Q: Which surface of the target does the binder cover? The target is the ras GTPase-activating-like protein IQGAP1, from jawed vertebrates, perhaps only one domain of it, and the binder is a nanobody.
Target sequence: MCCLFELLGLAAVTRINAAIRMGNSEKTMAEMMNPEAQLPEVYAFAADLYQKELATLQQQSHDGNLTHLELSVAVEMFSSVALINRALDSGDVSTVWKQ
Starting nanobody sequence: QVKLEESGGGSVQAGGSLRLSCAASGHYSGFSTMGWFRQVPGKEREGVARISTAFGRTWYADSVRDRFTISQDNAKNTVYLQMNSLKLEDTAIYYCTLIFVSTRGGLRIEEVWGQGTQVTVSS

Computed backbone of the complex, before any changes:
């Protein structure tokens, strides 16, 4: 039982990498939202941002795969950028600062 | 450029506690993750704990969950690893790490590693 979280996480990371390679932003979002992936919060309105930027990072990776740590760091950054861009478009930045 | 200053290692009896510290300096992304990997000589490195510096979210390896606590002091750009209930198998070299997405020369992942700190747990 000691490796259950790691096994579930590894399978989820494999599916995310496959979805990124396919270029299907909806599939990539679905796999990242899977609780087994244990990723930072992702936002559906930014699906194209995640797909574009994760594909770029994946192409530069050692073996064409992003690790769970690399995905977590990248998703956290991209989610933050997505929220900031949405707040700027709406003119309401007070919500971003309070969080 | 980016530097990591590690401290806090040493020897302790099983069941004891230690606190590791790692201070970051230099210019890097505000969206970064700091933490520790550990390595027993002759074995692969394994992740121990990490914390998102912007949001304070944490991750722990299963083998240390409930015994180790990672925290940060944003004013000092420093992260701490409180290691309680130490076991013989926690004996390793602990490496502070900083990982972030860089935009210099294109989008890429950057990793910075400290020199390592010996932790020895004896019976």

A: Mostly a helical surface where greasy residues (Leu57, Leu69, Val73, Ala74, Met77, Phe78) mix with polar and acidic ones (Glu53, Gln60, His68, Glu70, Glu76). The binder's CDR3 supplies Ile99, Val101, Leu107 and Ile109 to the greasy part. From CDR2, Arg50 hydrogen-bonds to His68 and Ser52 to Glu76, while Phe55 lies against Glu76 and Ser80. From CDR1, Phe31 meets Met77 and Ser80. Two binder acids, Asp62 and Glu111, sit near target acids Glu6 and Glu70. Structures and outcomes alike are computed, not measured: each effect comes from comparing how a structure prediction model rates the interfaces. Every candidate starts from the template, the best design so far, and replaces it only if predicted to do better.

Q: Take Arg108 in CDR3, which lightly touches target Leu57 and Gln60. Would Arg108 to Ile likely compromise the hold of the binder on the target?

A: Yes, the hold is predicted to weaken, so the template stays. Ile is shorter and uncharged, and may give up what Arg offers near polar Gln60. The variant's pose is too uncertain to show new contacts.

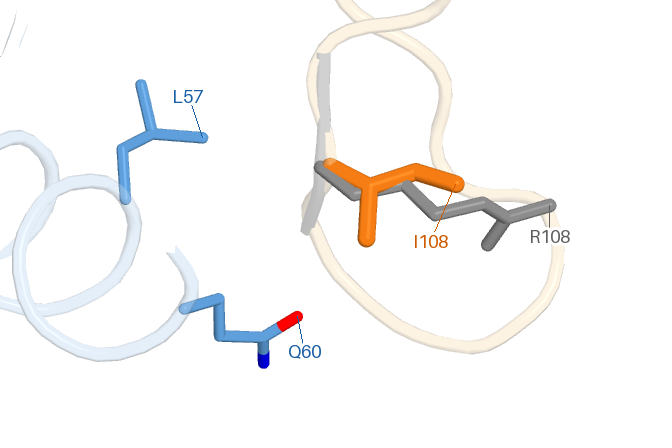
Arg108 to Ile in close-up, with the old side chain gray, the new one orange and target residues Leu57 and Gln60 blue. These views use one predicted model apiece and draw its polar contacts as dashes; only those that persist from model to model count as bonds in the text.

Q: Next to it, Phe100 only grazes target Val73. How does Phe100 to Val change affinity for the target?

A: It probably lowers it by a large margin, and Phe100 is kept. Val is smaller and not aromatic, so it may fill less space. Still, so slight a contact with Val73 doesn't account for so large a drop, and the model offers no dependable pose for the variant.

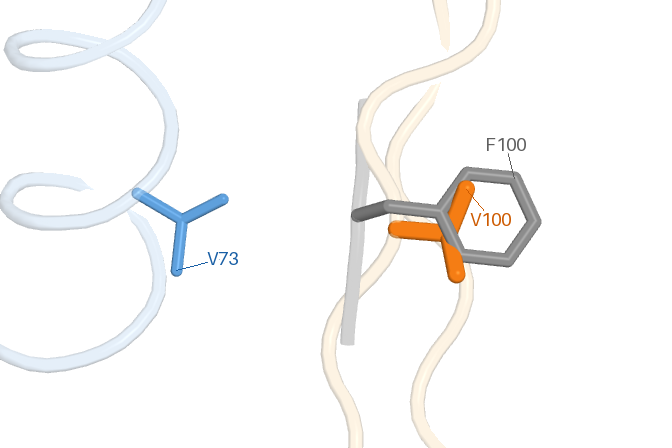
Phe100 to Val in close-up, beside target residue Val73.

Q: Ile99 lies against target Leu69 and Val73. Can the variant with Ile99 to Val and Phe100 to Ile out-bind the template?

A: No, it falls far short in the prediction, and neither substitution is carried forward. Both new side chains are greasy but smaller, which may leave Leu69 and Val73 less well covered. The two changes come together, so the loss can't be assigned to one.

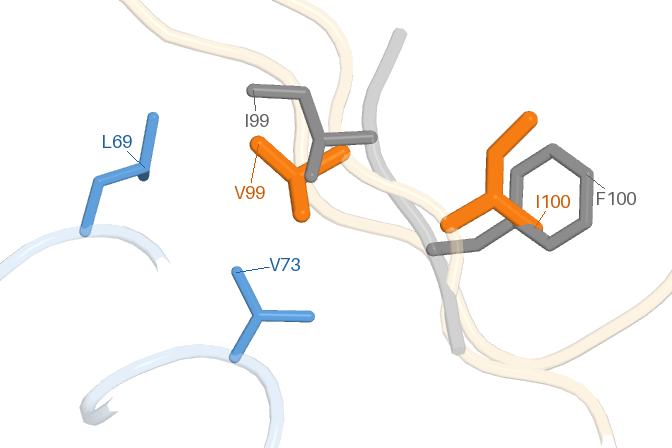
Ile99 to Val and Phe100 to Ile in close-up, with target residues Leu69 and Val73.

Q: Now pair Ser52 to Asp in CDR2 with Arg108 to Lys in CDR3. With respect to the target, does this variant of the binder bind more tightly than the template?

A: No; predicted binding is far weaker, and the template stands. Ser52 hydrogen-bonds to target Glu76, and Asp would set a negative charge near that acid, a likely source of repulsion. Lys108 keeps the positive charge of Arg, but its share in the result is unknown.

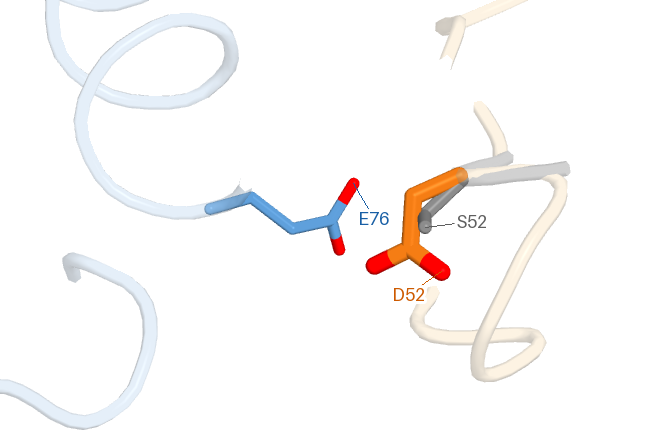
Ser52 to Asp in close-up, the variant laid onto the template's pose, with target residue Glu76.

Q: Thr33 in CDR1 lightly touches target Leu69, Val73 and Glu76, and Arg50 in CDR2 hydrogen-bonds to His68 and lies along Leu69. Do Thr33 to Asp and Arg50 to Lys together disrupt the binder's association with the target?

A: Yes, association is badly disrupted in the model, and both original residues remain. Asp33 would bring a negative charge toward Glu76, which probably hurts. Lys50 is also positive, but may not replace Arg's bond to His68. The pair doesn't separate these effects.

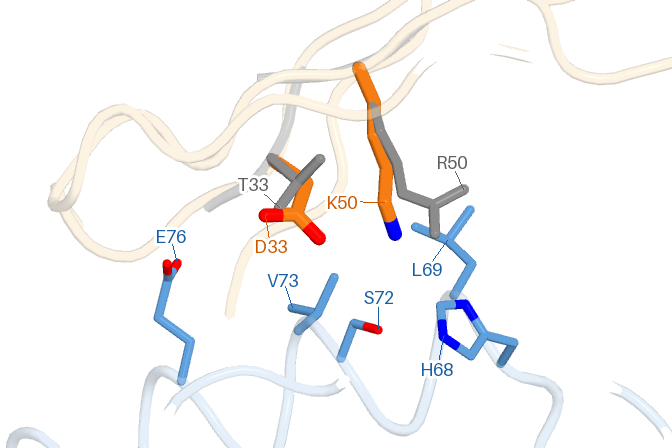
Thr33 to Asp and Arg50 to Lys in close-up, the variant laid onto the template's pose, with target residues His68, Leu69, Ser72, Val73 and Glu76.

Q: Ile109 in CDR3 packs against target Leu57 and Glu70. Would Arg108 to His plus Ile109 to Arg likely compromise the hold of the binder on the target?

A: Yes, likely compromising it severely, so the template is unchanged. Arg109 could in principle attract Glu70, but a charged side chain is a poor match for greasy Leu57, which may matter more. His108 changes at the same time, so the blame stays shared.

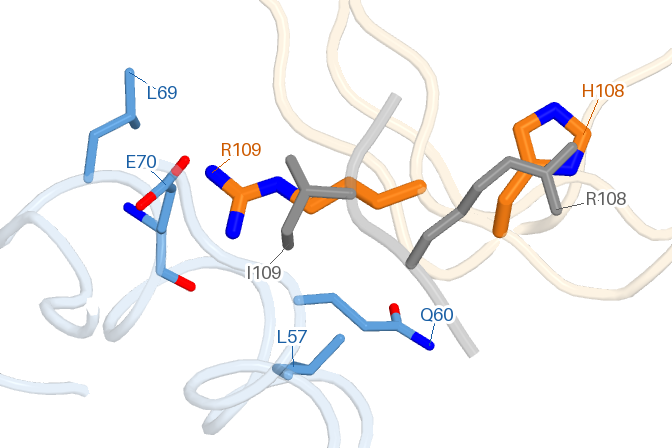
Arg108 to His and Ile109 to Arg in close-up, the variant laid onto the template's pose, with target residues Leu57, Gln60, Leu69 and Glu70.

Q: How does Ile109 to Leu, on its own, change affinity for the target?

A: It probably lowers it greatly, and Ile109 stays. Leu is as greasy as Ile and the same size, so only the branching differs. That hints at a spot sensitive to shape, but without a trustworthy pose the contacts can't confirm it.

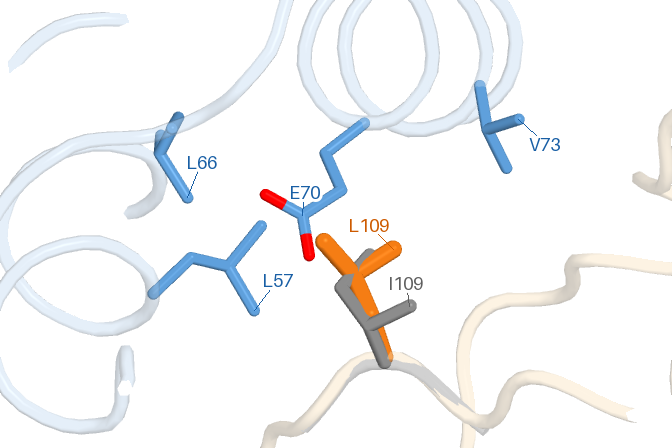
Ile109 to Leu in close-up, with target residues Leu57, Leu66, Glu70 and Val73.

Q: Can the variant with Arg108 to Leu and Ile109 to Tyr out-bind the template?

A: No, it is predicted to fall far short, and neither substitution is kept. Tyr109 brings a polar hydroxyl to a site beside Leu57, a possible drawback. Leu108 also removes a positive charge, so either change could be at fault.

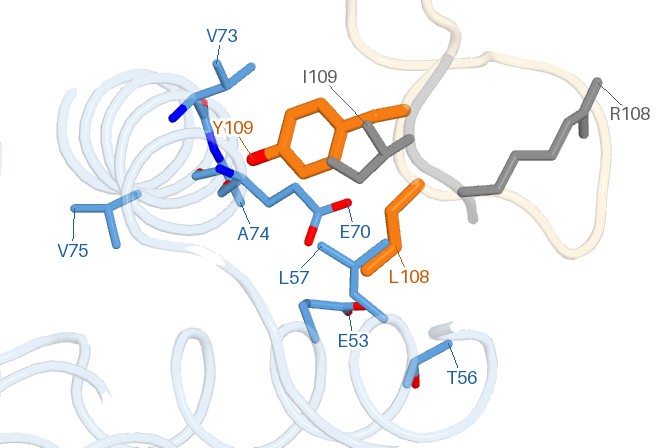
Arg108 to Leu and Ile109 to Tyr in close-up, the variant laid onto the template's pose, with target residues including Leu57, Glu70, Val73 and Ala74.

Q: In CDR2, Phe55 rests on target Glu76 and Ser80. With respect to the target, does the variant with Arg50 to Lys and Phe55 to Trp bind more tightly than the template?

A: No; binding is modelled as much weaker, and the template holds its place. Trp55 stays aromatic but is bulkier, and may not fit where Phe does. Lys50 again puts the bond to His68 in question, and this pair can't say which change costs more.

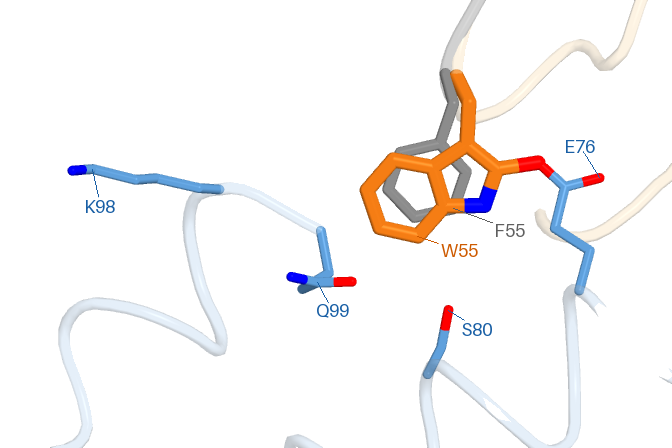
Phe55 to Trp in close-up, with target residues Glu76, Ser80, Lys98 and Gln99.

Q: Leu107 in CDR3 packs among target Glu53, Thr56, Leu57 and Phe78, and its backbone hydrogen-bonds to Gln60. Do Leu107 to Asp and Ile109 to Tyr disrupt the binder's association with the target?

A: Yes, association is heavily disrupted in the prediction, and both original residues stay. Asp107 would trade a greasy side chain for a negative one beside Leu57, Phe78 and the acid Glu53, an unfavorable swap on its face. Tyr109 may contribute too.

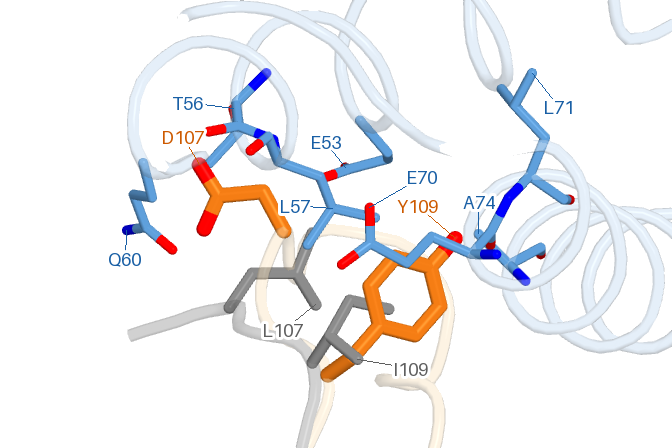
Leu107 to Asp and Ile109 to Tyr in close-up, the variant laid onto the template's pose, with target residues including Glu53, Leu57, Gln60 and Glu70.

Q: Glu111 in CDR3 sits near target Glu70, like charge facing like. Would Leu107 to Tyr plus Glu111 to Lys likely compromise the hold of the binder on the target?

A: Yes, a weaker hold is expected, and the template is retained. Lys111 should suit Glu70 by charge, so the larger, more polar Tyr107 may be what costs the pair. That is only a guess, as no clear pose emerges and the two changes aren't separated.

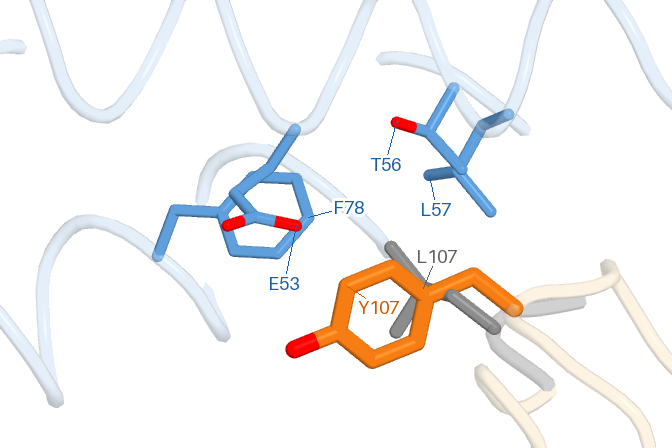
Leu107 to Tyr in close-up, with target residues Glu53, Thr56, Leu57 and Phe78.

Q: How does combining Thr33 to His with Ile109 to Phe change affinity for the target?

A: It probably raises it by a large margin, and both substitutions enter the template. His33 now packs on target Leu69, Ser72 and Val73 and hydrogen-bonds to Glu76, where Thr33 made only light contact. Phe109 keeps Leu57 and Glu70 and adds Leu66 and Ala74, probably because its larger aromatic ring covers more greasy surface. The gain belongs to the pair; neither was tried alone.

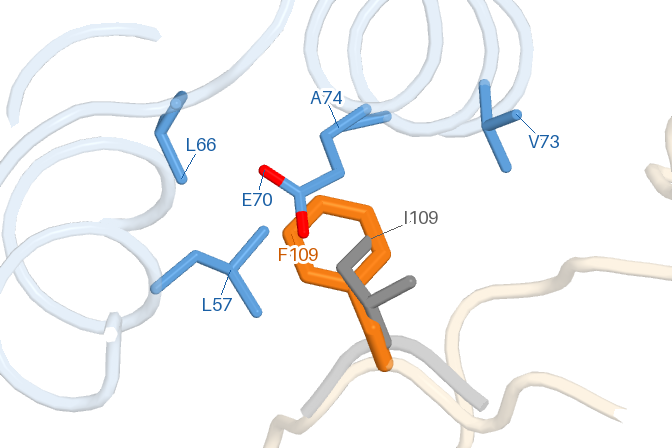
Ile109 to Phe in close-up, with target residues Leu57, Leu66, Glu70, Val73 and Ala74.

Q: With His33 and Phe109 in place, can the Ser52 to Thr variant out-bind the template?

A: No, it is predicted to fall short, so Ser52 stays. Thr52 still packs on target Glu76 but loses the hydrogen bond, perhaps because its extra methyl group fits less well. Elsewhere Arg50 loses its bond to His68, which may add to the cost.

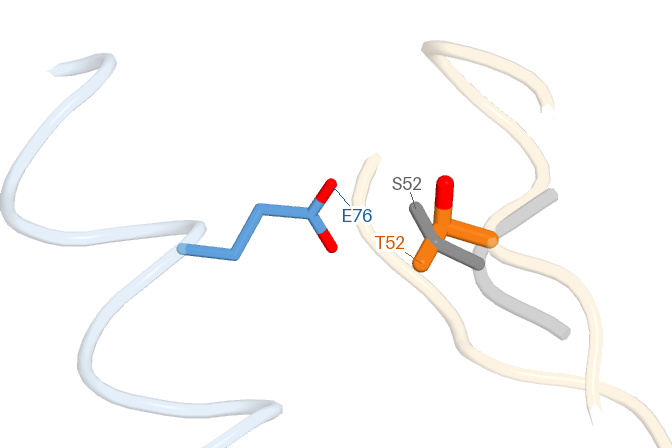
Ser52 to Thr in close-up, beside target residue Glu76.

Q: In this template Phe55 touches target Glu76 and Gln99, while Trp59, also in CDR2, lightly meets His68. With respect to the target, does the variant with Phe55 to Ile and Trp59 to Tyr bind more tightly than the template?

A: No, predicted binding is essentially unchanged, and neither substitution is adopted. Ile55 keeps Glu76 but loses Gln99, as might be expected of a smaller side chain. Tyr59 packs on Leu8 as well as His68. These shifts may offset each other.

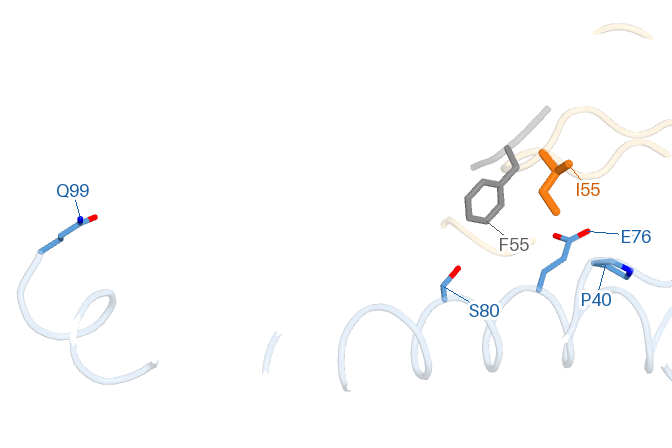
Phe55 to Ile in close-up, with target residues Pro40, Glu76, Ser80 and Gln99.

Q: Val101 in CDR3 packs on target Ala74 and Met77. Do Arg50 to Asn and Val101 to Asp disrupt the binder's association with the target?

A: Yes, strongly, according to the model, and the template is untouched. Asp101 would place a charge against greasy Ala74 and Met77, while Asn50 is shorter than Arg and uncharged, so may not keep His68 and Leu69. Both look costly, but they were only tried together.

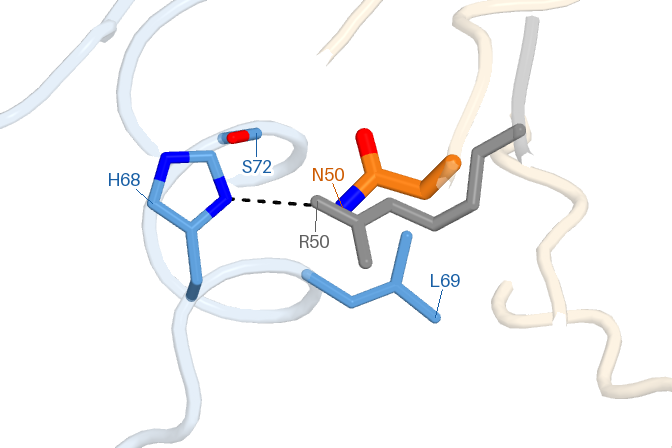
Arg50 to Asn in close-up, with target residues His68, Leu69 and Ser72.

Q: Would Arg108 to Trp likely compromise the hold of the binder on the target?

A: Yes, likely compromising it, and Arg108 remains. Trp108 makes the same light contacts with target Leu57 and Gln60, so its added bulk appears to win nothing there. Small shifts elsewhere go both ways, and the contacts don't really explain the loss.

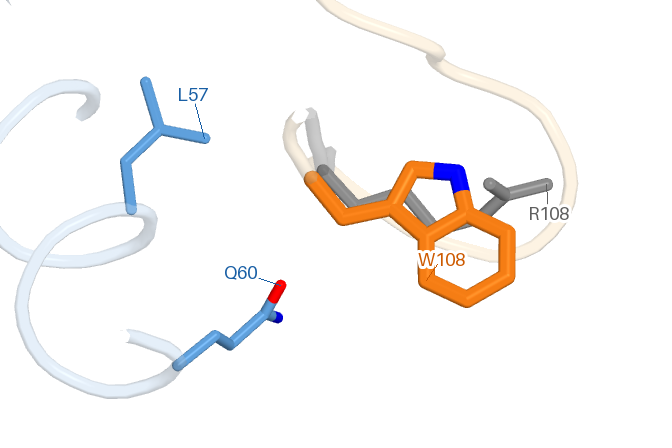
Arg108 to Trp in close-up, with target residues Leu57 and Gln60.

Q: Glu111 has no steady target contact in this template. How does Glu111 to Tyr change affinity for the target?

A: It probably raises it, and Tyr111 joins the template. Tyr111 packs on target Glu70 and hydrogen-bonds to it. Replacing a negative side chain with a neutral one that can hydrogen-bond plausibly suits this acid. Being the only substitution, it accounts for the predicted gain.

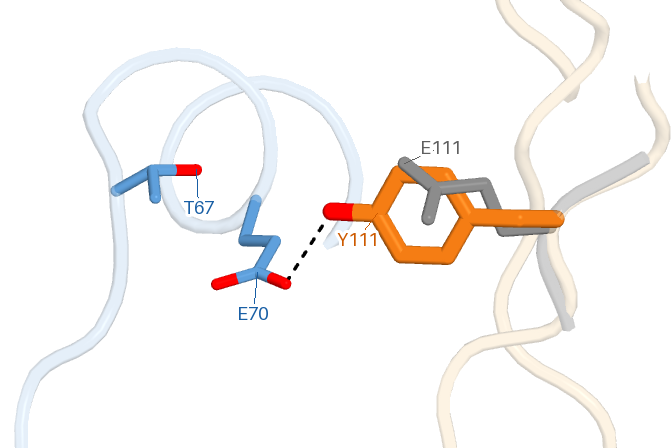
Glu111 to Tyr in close-up, with target residues Thr67 and Glu70.

Q: Can the Ile99 to Arg variant out-bind the template that now includes Tyr111?

A: No, it falls far short in the prediction, and Ile99 is kept. Arg99 still packs on target Leu69 but loses Val73, probably because a charged side chain is a poor partner for that greasy residue.

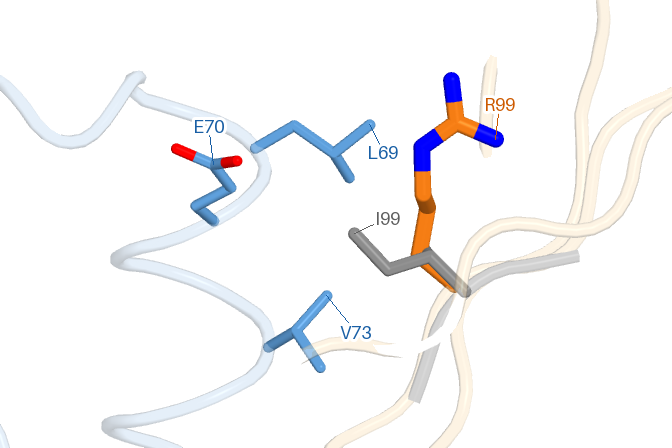
Ile99 to Arg in close-up, with target residues Leu69, Glu70 and Val73.

Q: Which design is the overall best?

A: The one carrying Thr33 to His, Ile109 to Phe and Glu111 to Tyr, predicted to bind far better than the starting nanobody. Whether it truly binds is unknown.
Final nanobody sequence: QVKLEESGGGSVQAGGSLRLSCAASGHYSGFSHMGWFRQVPGKEREGVARISTAFGRTWYADSVRDRFTISQDNAKNTVYLQMNSLKLEDTAIYYCTLIFVSTRGGLRFEYVWGQGTQVTVSS

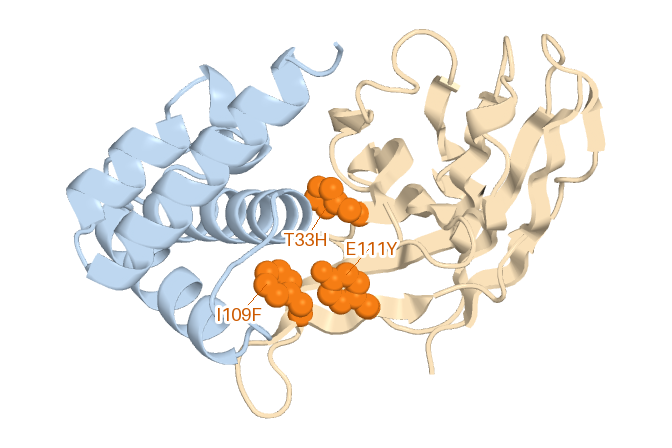
The whole final complex, with the target pale blue, the binder pale orange and the side chains that differ from the start as orange spheres.

Q: What does this target want from a binder?

A: The predictions favor a greasy CDR3 core. Ile99 serves Leu69 and Val73, Val101 serves Ala74 and Met77, and Leu107 serves Leu57 and Phe78. Charge at these places went with weaker predictions, though only Arg99 was tested alone. Position 109 seems to want a large, purely greasy ring: Phe came with a big gain, alongside His33, while Leu alone did badly and Tyr and Arg did badly in company.

Around target Glu70 and Glu76, the predictions favor neutral side chains that can hydrogen-bond. Tyr111 is the clearest case. Ser52 is better kept than changed to Thr, and His33 looks useful, though it was never isolated. Adding Asp near Glu76 is best avoided, on suggestive evidence from pairs.

Arg50 is worth keeping for His68 and Leu69, since every variant without it fared far worse, always with a second change. Arg108 and Phe100 also merit keeping, even though their light contacts don't show why. Position 55 looks more tolerant: Ile there, paired with Tyr59, made little difference.